# Substitutions in a minibinder against an Aureibaculum DUF1579 protein

The target was a DUF1579 domain-containing protein from Aureibaculum, possibly a single domain of it. Its binding site consisted mostly of strands and adjoining loops, offering aromatic and aliphatic side chains alongside several lysines.

Target sequence: MLSYMPTITEDAIYNRFSSINFLVGSYNIEVFSYVHAKGWVKSGVGSSEFVMEDTFITEKVKLNKENCIVNLTNTIARDESNKAFRLLSLDIPMGSIDFYKGEVKNETLIFNNLESDTKIKNKYGEDVSFKLIYKTLSENKNELVVGYTKDNGKTWNPFVKNIYTRK

Starting minibinder, 86 residues: MSVKEVMDRLAERSGNITEDDIKALESLPNAERLNTKDPNVLVFKVKDGDEDYYIIIVFGEDGPYPSIYLDDEVGLIRRIFRGLLR

All structures and outcomes here were computed, and none came from an assay. Each design was made from the baseline, meaning the best design up to that point. Residues belong to the binder unless labelled as the target's.

## Y65->S, I68->V, D71->L

The Y65->S, I68->V and D71->L substitutions sharply reduced predicted affinity. In the baseline, Y65 lay along target strand residues K42, S43 and G44, I68 met target V35, and D71 formed a salt bridge with target K123. The variant could not be placed reliably, plausibly because it gave up both packing surface and a charge pair.

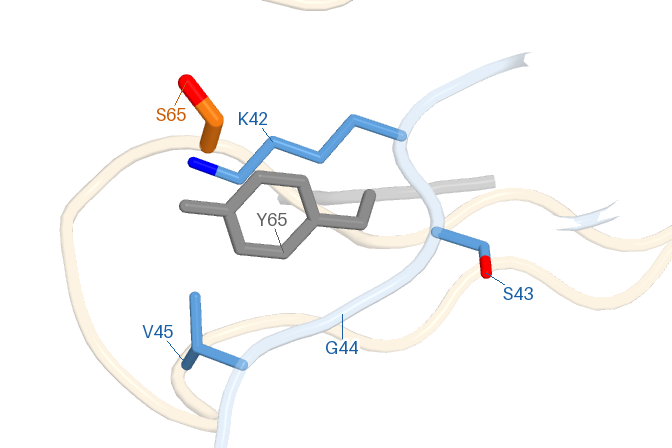
Y65->S overlaid on the baseline pose near target K42 to V45, with the old side chain gray, the new one orange and target residues blue. These views use one predicted model apiece and draw its polar contacts as dashes; some don't hold up in repeat predictions, and the text doesn't count them.

## Y69->R, L76->M, R78->K

Think of Y69->R, L76->M and R78->K as a large downgrade to predicted binding. Y69 had rested against target F159, while L76 in helix 3 sat among target I120, V128, F130, Y148 and F159. R78 only grazed target M94. No dependable pose emerged, and either the new charge or the more flexible methionine may have disturbed the hydrophobic patch.

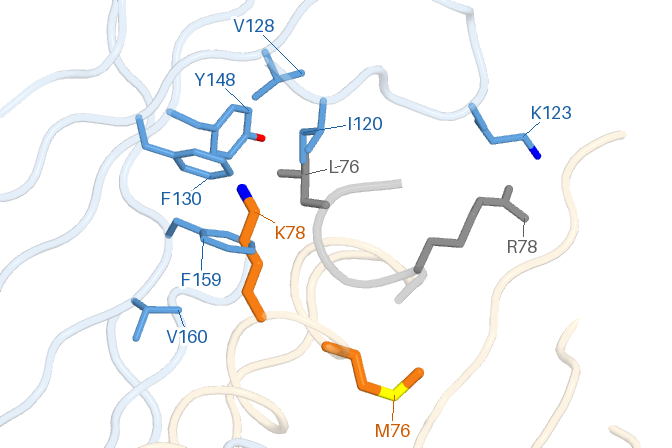
L76->M and R78->K overlaid on the baseline pose, with target I120, F130, Y148 and F159.

## A11->K, E12->K, D72->Y, E73->F

Compared with the baseline, A11->K, E12->K, D72->Y and E73->F were predicted to reduce affinity greatly. The design lost the groups that formed D72's salt bridge to target K150 and E73's hydrogen bond to target Y148. Its placement was uncertain, but K11 may also have repelled target K38. E12 had made no lasting contact.

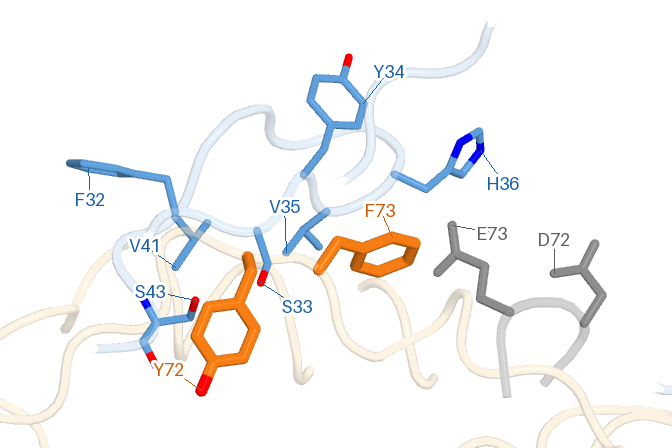
D72->Y and E73->F overlaid on the baseline pose, with target F32 to H36.

## V41->T, E73->D, F81->M, L84->I

The V41->T, E73->D, F81->M and L84->I substitutions strongly reduced predicted affinity. V41 had touched target N67, while loop residues F81 and L84 had no consistent partners. A shorter acid at 73 might have fitted target Y148 less well, but without a trustworthy pose the contacts did not explain so large a loss.

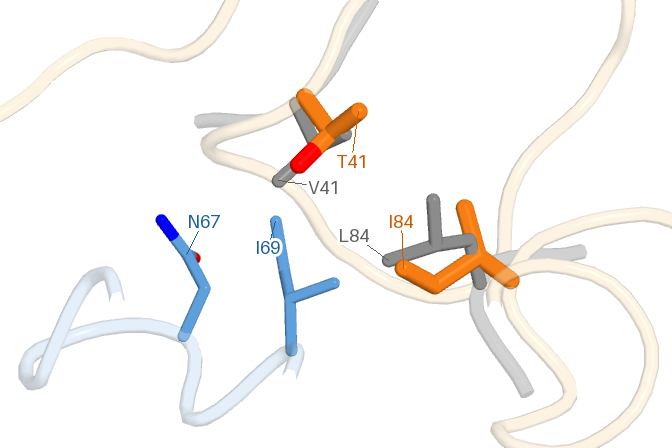
L84->I and V41->T overlaid on the baseline pose, with target N67 and I69.

## E61->Q, P66->A, Y69->V, I77->L

Think of E61->Q, P66->A, Y69->V and I77->L as a downgrade to modelled binding. Glutamine removed a negative charge near target E66, and P66 and I77 had been marginal contacts. Losing Y69's ring against target F159 was one plausible cost, although the new arrangement remained unresolved.

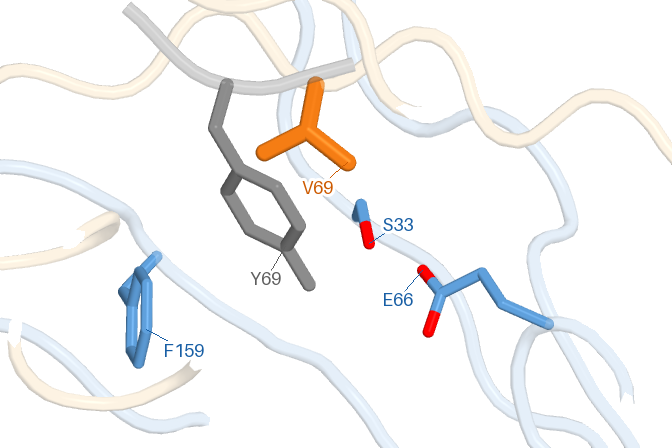
Y69->V with target S33, E66 and F159.

## A11->S, S14->D, V41->G, E61->Q

Relative to the baseline, A11->S, S14->D, V41->G and E61->Q were predicted to weaken binding severely. A11 had nestled against target K38 and V41, and S14 had hydrogen-bonded to the backbone of target K42. The complex was poorly defined. Aspartate lacks serine's hydroxyl donor, and glycine may have loosened the binder's second strand.

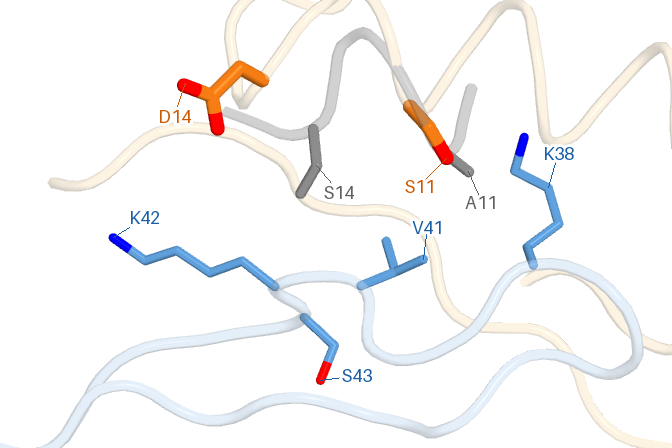
S14->D and A11->S overlaid on the baseline pose, with target K38, V41 and K42.

## D72->I, I77->W

The D72->I and I77->W substitutions greatly reduced computed affinity. Isoleucine could not replace D72's salt bridge to target K150, and tryptophan added considerable bulk where I77 had only brushed target F159. With no reliable pose, either remained a possible cause.

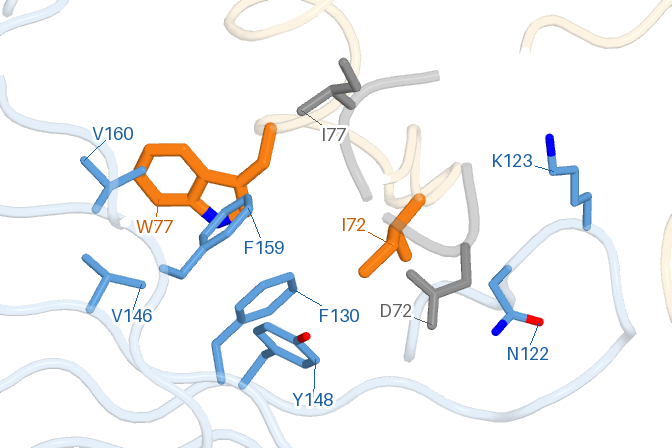
D72->I and I77->W with target N122, K123, Y148 and F159.

## Y69->F, I80->F

Think of Y69->F and I80->F as an upgrade to predicted binding. I80 had scarcely reached target I69 and V70, whereas F80 settled against target F130, V146 and F159, suggesting that the larger ring filled hydrophobic space. F69 kept its contact with target F159 and added target S33.

Elsewhere, D71 gained a hydrogen bond to target Y124 and F81 met target V160, while V41 left target N67. Both substitutions entered the baseline, their separate contributions unknown.

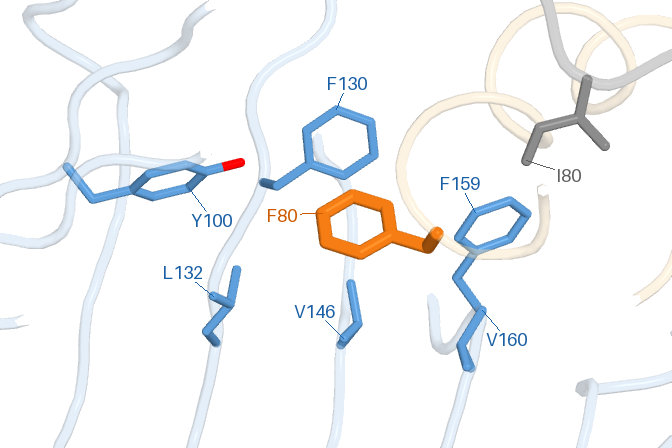
I80->F with the old binder overlaid on the new pose, beside target F130, V146 and F159.

## R82->G, G83->N

Against the new baseline, R82->G and G83->N were predicted to enhance affinity. R82 gave up a salt bridge to target D91 and contact with target P93, and G82 instead made a backbone-to-backbone hydrogen bond with target I69. N83 merely skimmed target M94, but L84 gained contact with target I69 and V58 with target N64. Glycine's flexibility may have let the loop lie closer. Both substitutions were kept.

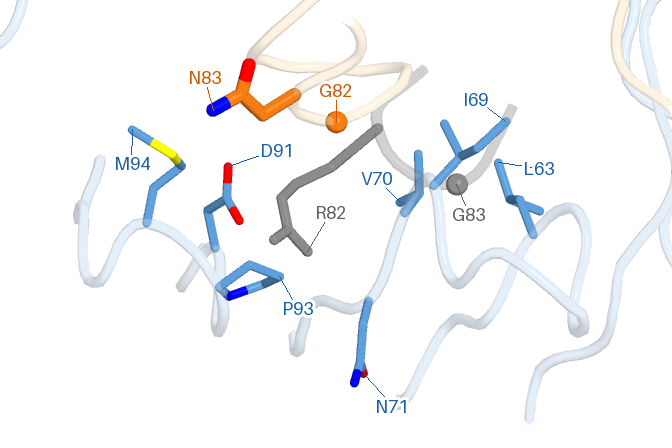
R82->G and G83->N with target I69, D91, P93 and M94.

## E73->Q, L76->Q

The E73->Q and L76->Q substitutions sharply reduced predicted affinity. E73 had engaged target Y148 and F159, and L76 had occupied the hydrophobic patch around target F130. No convincing pose formed. Burying a polar amide in place of leucine seemed the likelier problem, since it would shed water with few hydrogen bonds in return.

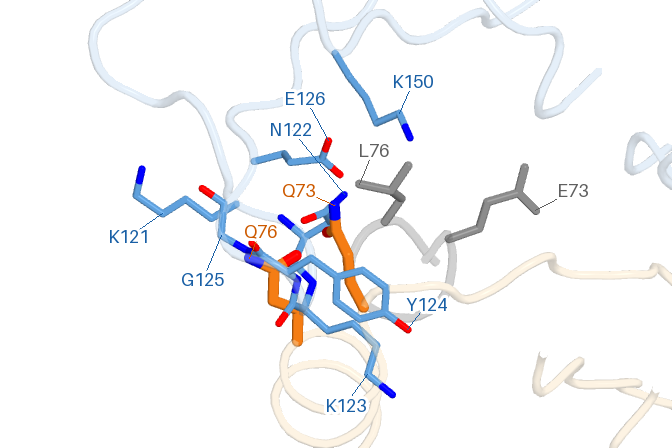
L76->Q and E73->Q overlaid on the baseline pose, with target K121 to E126 and K150.

## P64->A, Y65->H, E73->D, G75->F

Think of P64->A, Y65->H, E73->D and G75->F as a major downgrade to predicted binding. H65 no longer reached target V45, and D73 kept the hydrogen bond to target Y148 but lost target F159. Position 64 stayed out of steady contact. F75 met target N122, while D71 lost its packing with target K123 and its bond to target Y124, so the new ring may have crowded that loop. A new hydrogen bond from D38 to target N67 evidently did not compensate.

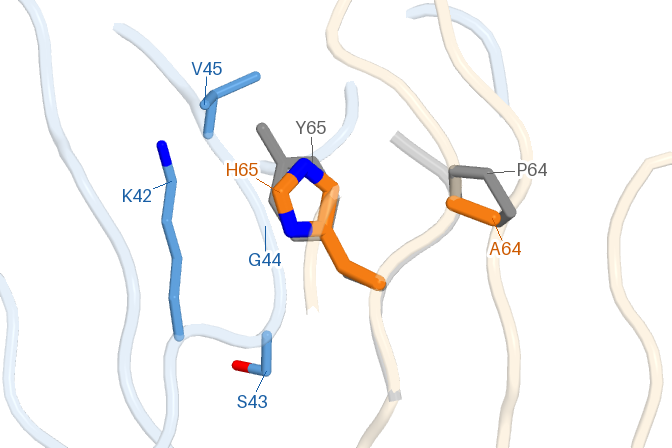
Y65->H and P64->A with target K42 to V45.

## V58->I, L70->F, D72->N, L84->M

Compared with the baseline, V58->I, L70->F, D72->N and L84->M were predicted to reduce affinity steeply. V58 and L84 had both touched target I69, and L70 had leaned on target H36. The variant had no dependable placement. Altered packing could have contributed, as could removing the charge that paired D72 with target K150.

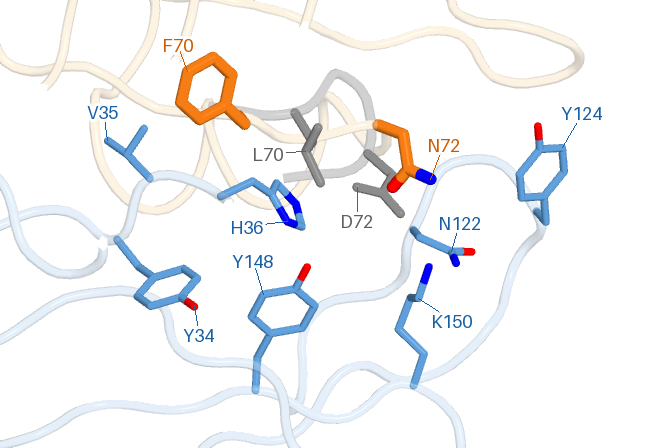
D72->N and L70->F with target H36, Y124 and K150.

## D38->N, Y65->H, P66->V, F80->L

The D38->N, Y65->H, P66->V and F80->L substitutions greatly lowered modelled affinity. D38 had contacted target N67, and P66 had been peripheral. The binding geometry became uncertain, perhaps because smaller side chains replaced both Y65 along target K42 to V45 and F80 against target F130, V146 and F159.

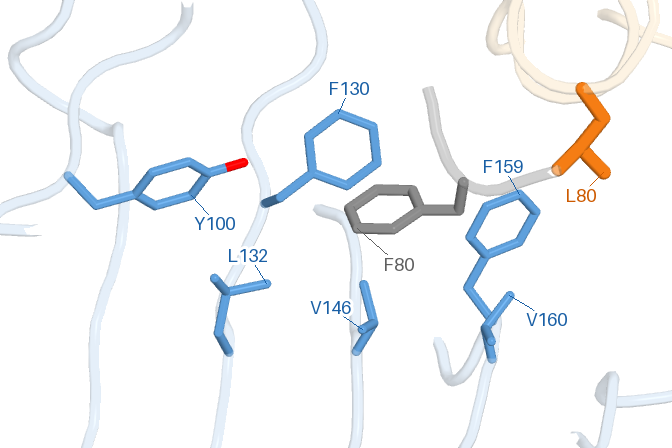
F80->L overlaid on the baseline pose, with target F130, V146 and F159.

## D72->E, G75->D, F81->L, L84->I

Think of D72->E, G75->D, F81->L and L84->I as an upgrade to computed binding. The longer E72 retained the salt bridge to target K150 and added a hydrogen bond to target Y148. Where G75 had hardly reached target I120, D75 contacted target N122 and hydrogen-bonded to the backbone of target K123. L81 and I84 kept their respective partners, target V160 and I69. The new polar contacts offered a plausible explanation, and the whole set was carried forward.

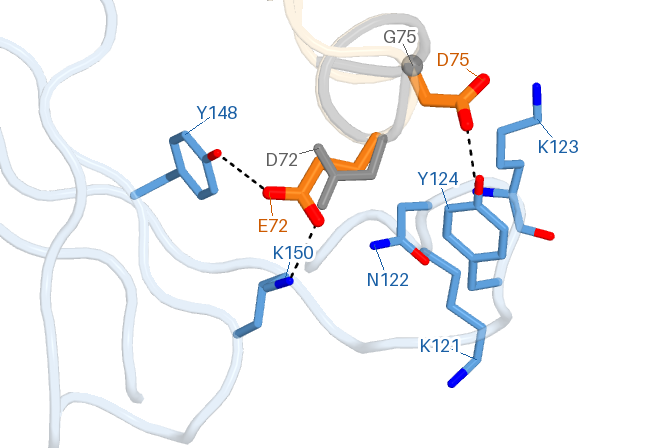
D72->E and G75->D with target N122, K123, Y148 and K150.

## D71->Y, L76->H

Relative to that baseline, D71->Y and L76->H were predicted to weaken binding drastically. Tyrosine removed the charge paired with target K123, and histidine put a polar ring where leucine had fitted among target I120, V128 and F130. The pose was unreliable, so neither cause could be singled out.

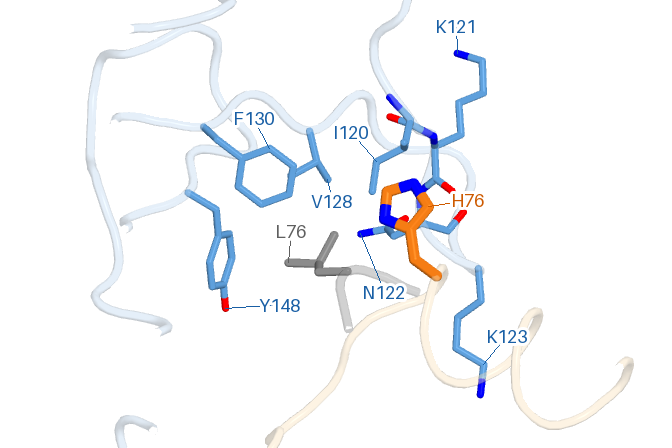
L76->H overlaid on the baseline pose, with target I120, V128, F130 and Y148.

## D38->N, E73->Q, L81->M

The D38->N, E73->Q and L81->M substitutions enhanced predicted affinity. N38 turned a packing contact with target N67 into a hydrogen bond to its backbone. Q73 still bonded to target Y148 and touched target F159. M81 sat more loosely against target V160, which F69 now reached, while E72 lost contact with target Y124 and F80 with target L132.

This design became the baseline. It suggested that position 73 needed no charge, and that the earlier losses involving E73->Q or D38->N owed more to their companion substitutions.

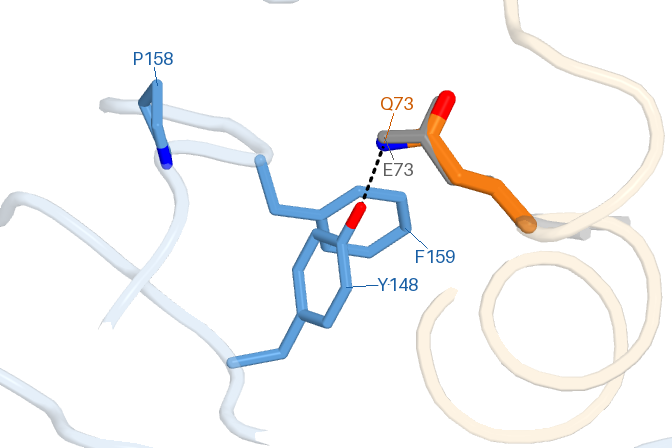
E73->Q with target Y148, P158 and F159.

## A11->V, Y65->F, M81->L

Think of A11->V, Y65->F and M81->L as neutral for predicted binding. V11 still met target K38 and V41, and F65 covered target K42 to V45 as tyrosine had, implying that the hydroxyl was dispensable. L81 gained firmer contact with target I69 and D62 met target V45, with no net benefit. The baseline was unchanged.

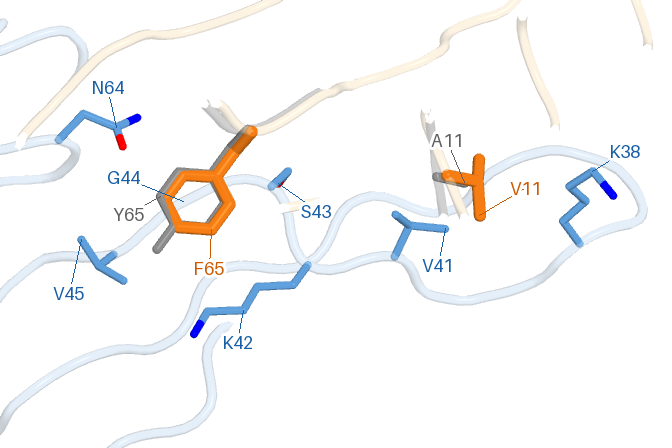
Y65->F and A11->V with target K38 and V41 to V45.

## S14->A, D75->M

Compared with the baseline, S14->A and D75->M were predicted to reduce affinity. A14 touched target K42 and M75 touched target N122, but the hydrogen bonds to the backbones of target K42 and K123 disappeared. Nonpolar contact apparently could not make up for one or both, and the substitutions were dropped.

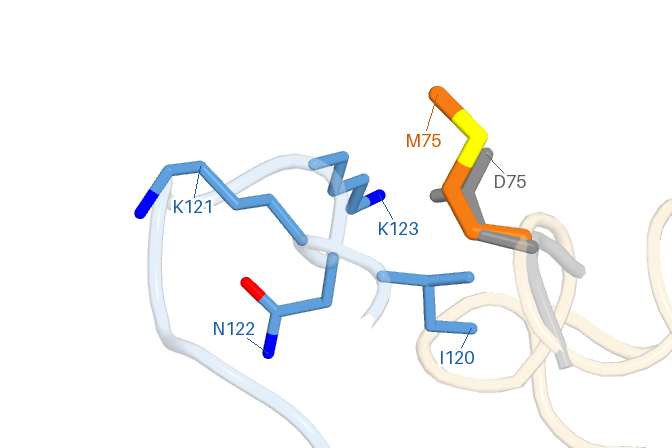
D75->M with target I120 to K123.

## The resulting binder and the target's preferences

The best design overall came from the D38->N, E73->Q and L81->M step, and was predicted to bind far better than the start. Relative to the starting sequence, it carried D38->N, Y69->F, D72->E, E73->Q, G75->D, I80->F, F81->M, R82->G, G83->N and L84->I.

Final sequence: MSVKEVMDRLAERSGNITEDDIKALESLPNAERLNTKNPNVLVFKVKDGDEDYYIIIVFGEDGPYPSIFLDEQVDLIRRFMGNILR

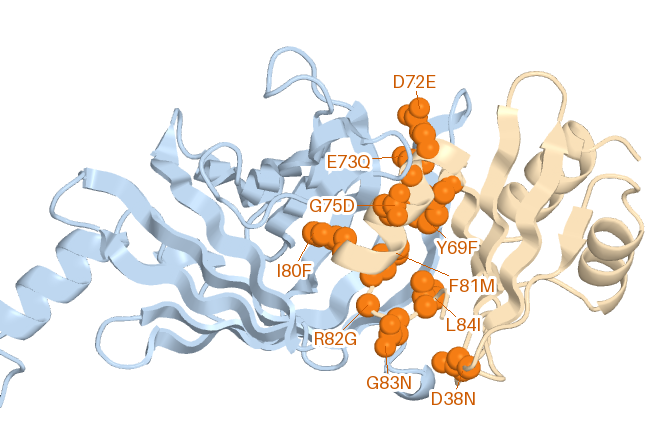
The final complex, with the target pale blue, the binder pale orange and side chains that differ from the start as orange spheres.

The predictions favored a hydrophobic center, with L76, F80 and F69 gathered around target F159 and its neighbors. Beside it they favored acids at 71 and 72 for target K123 and K150, glutamine or glutamate at 73 for target Y148, and a hydrogen-bond acceptor at 75 for the backbone of target K123. Farther out, they preferred tyrosine or phenylalanine at 65, small polar side chains at 14 and 38 to meet the target's backbone, and a loop with glycine at 82 beside target I69.

The changes to avoid, on these predictions, were polar residues at 76, loss of the acids at 71 or 72, shortening to aspartate at 73, and loss of the six-membered rings at 65, 69 or 80. Because every design combined substitutions, each of these preferences remained an inference.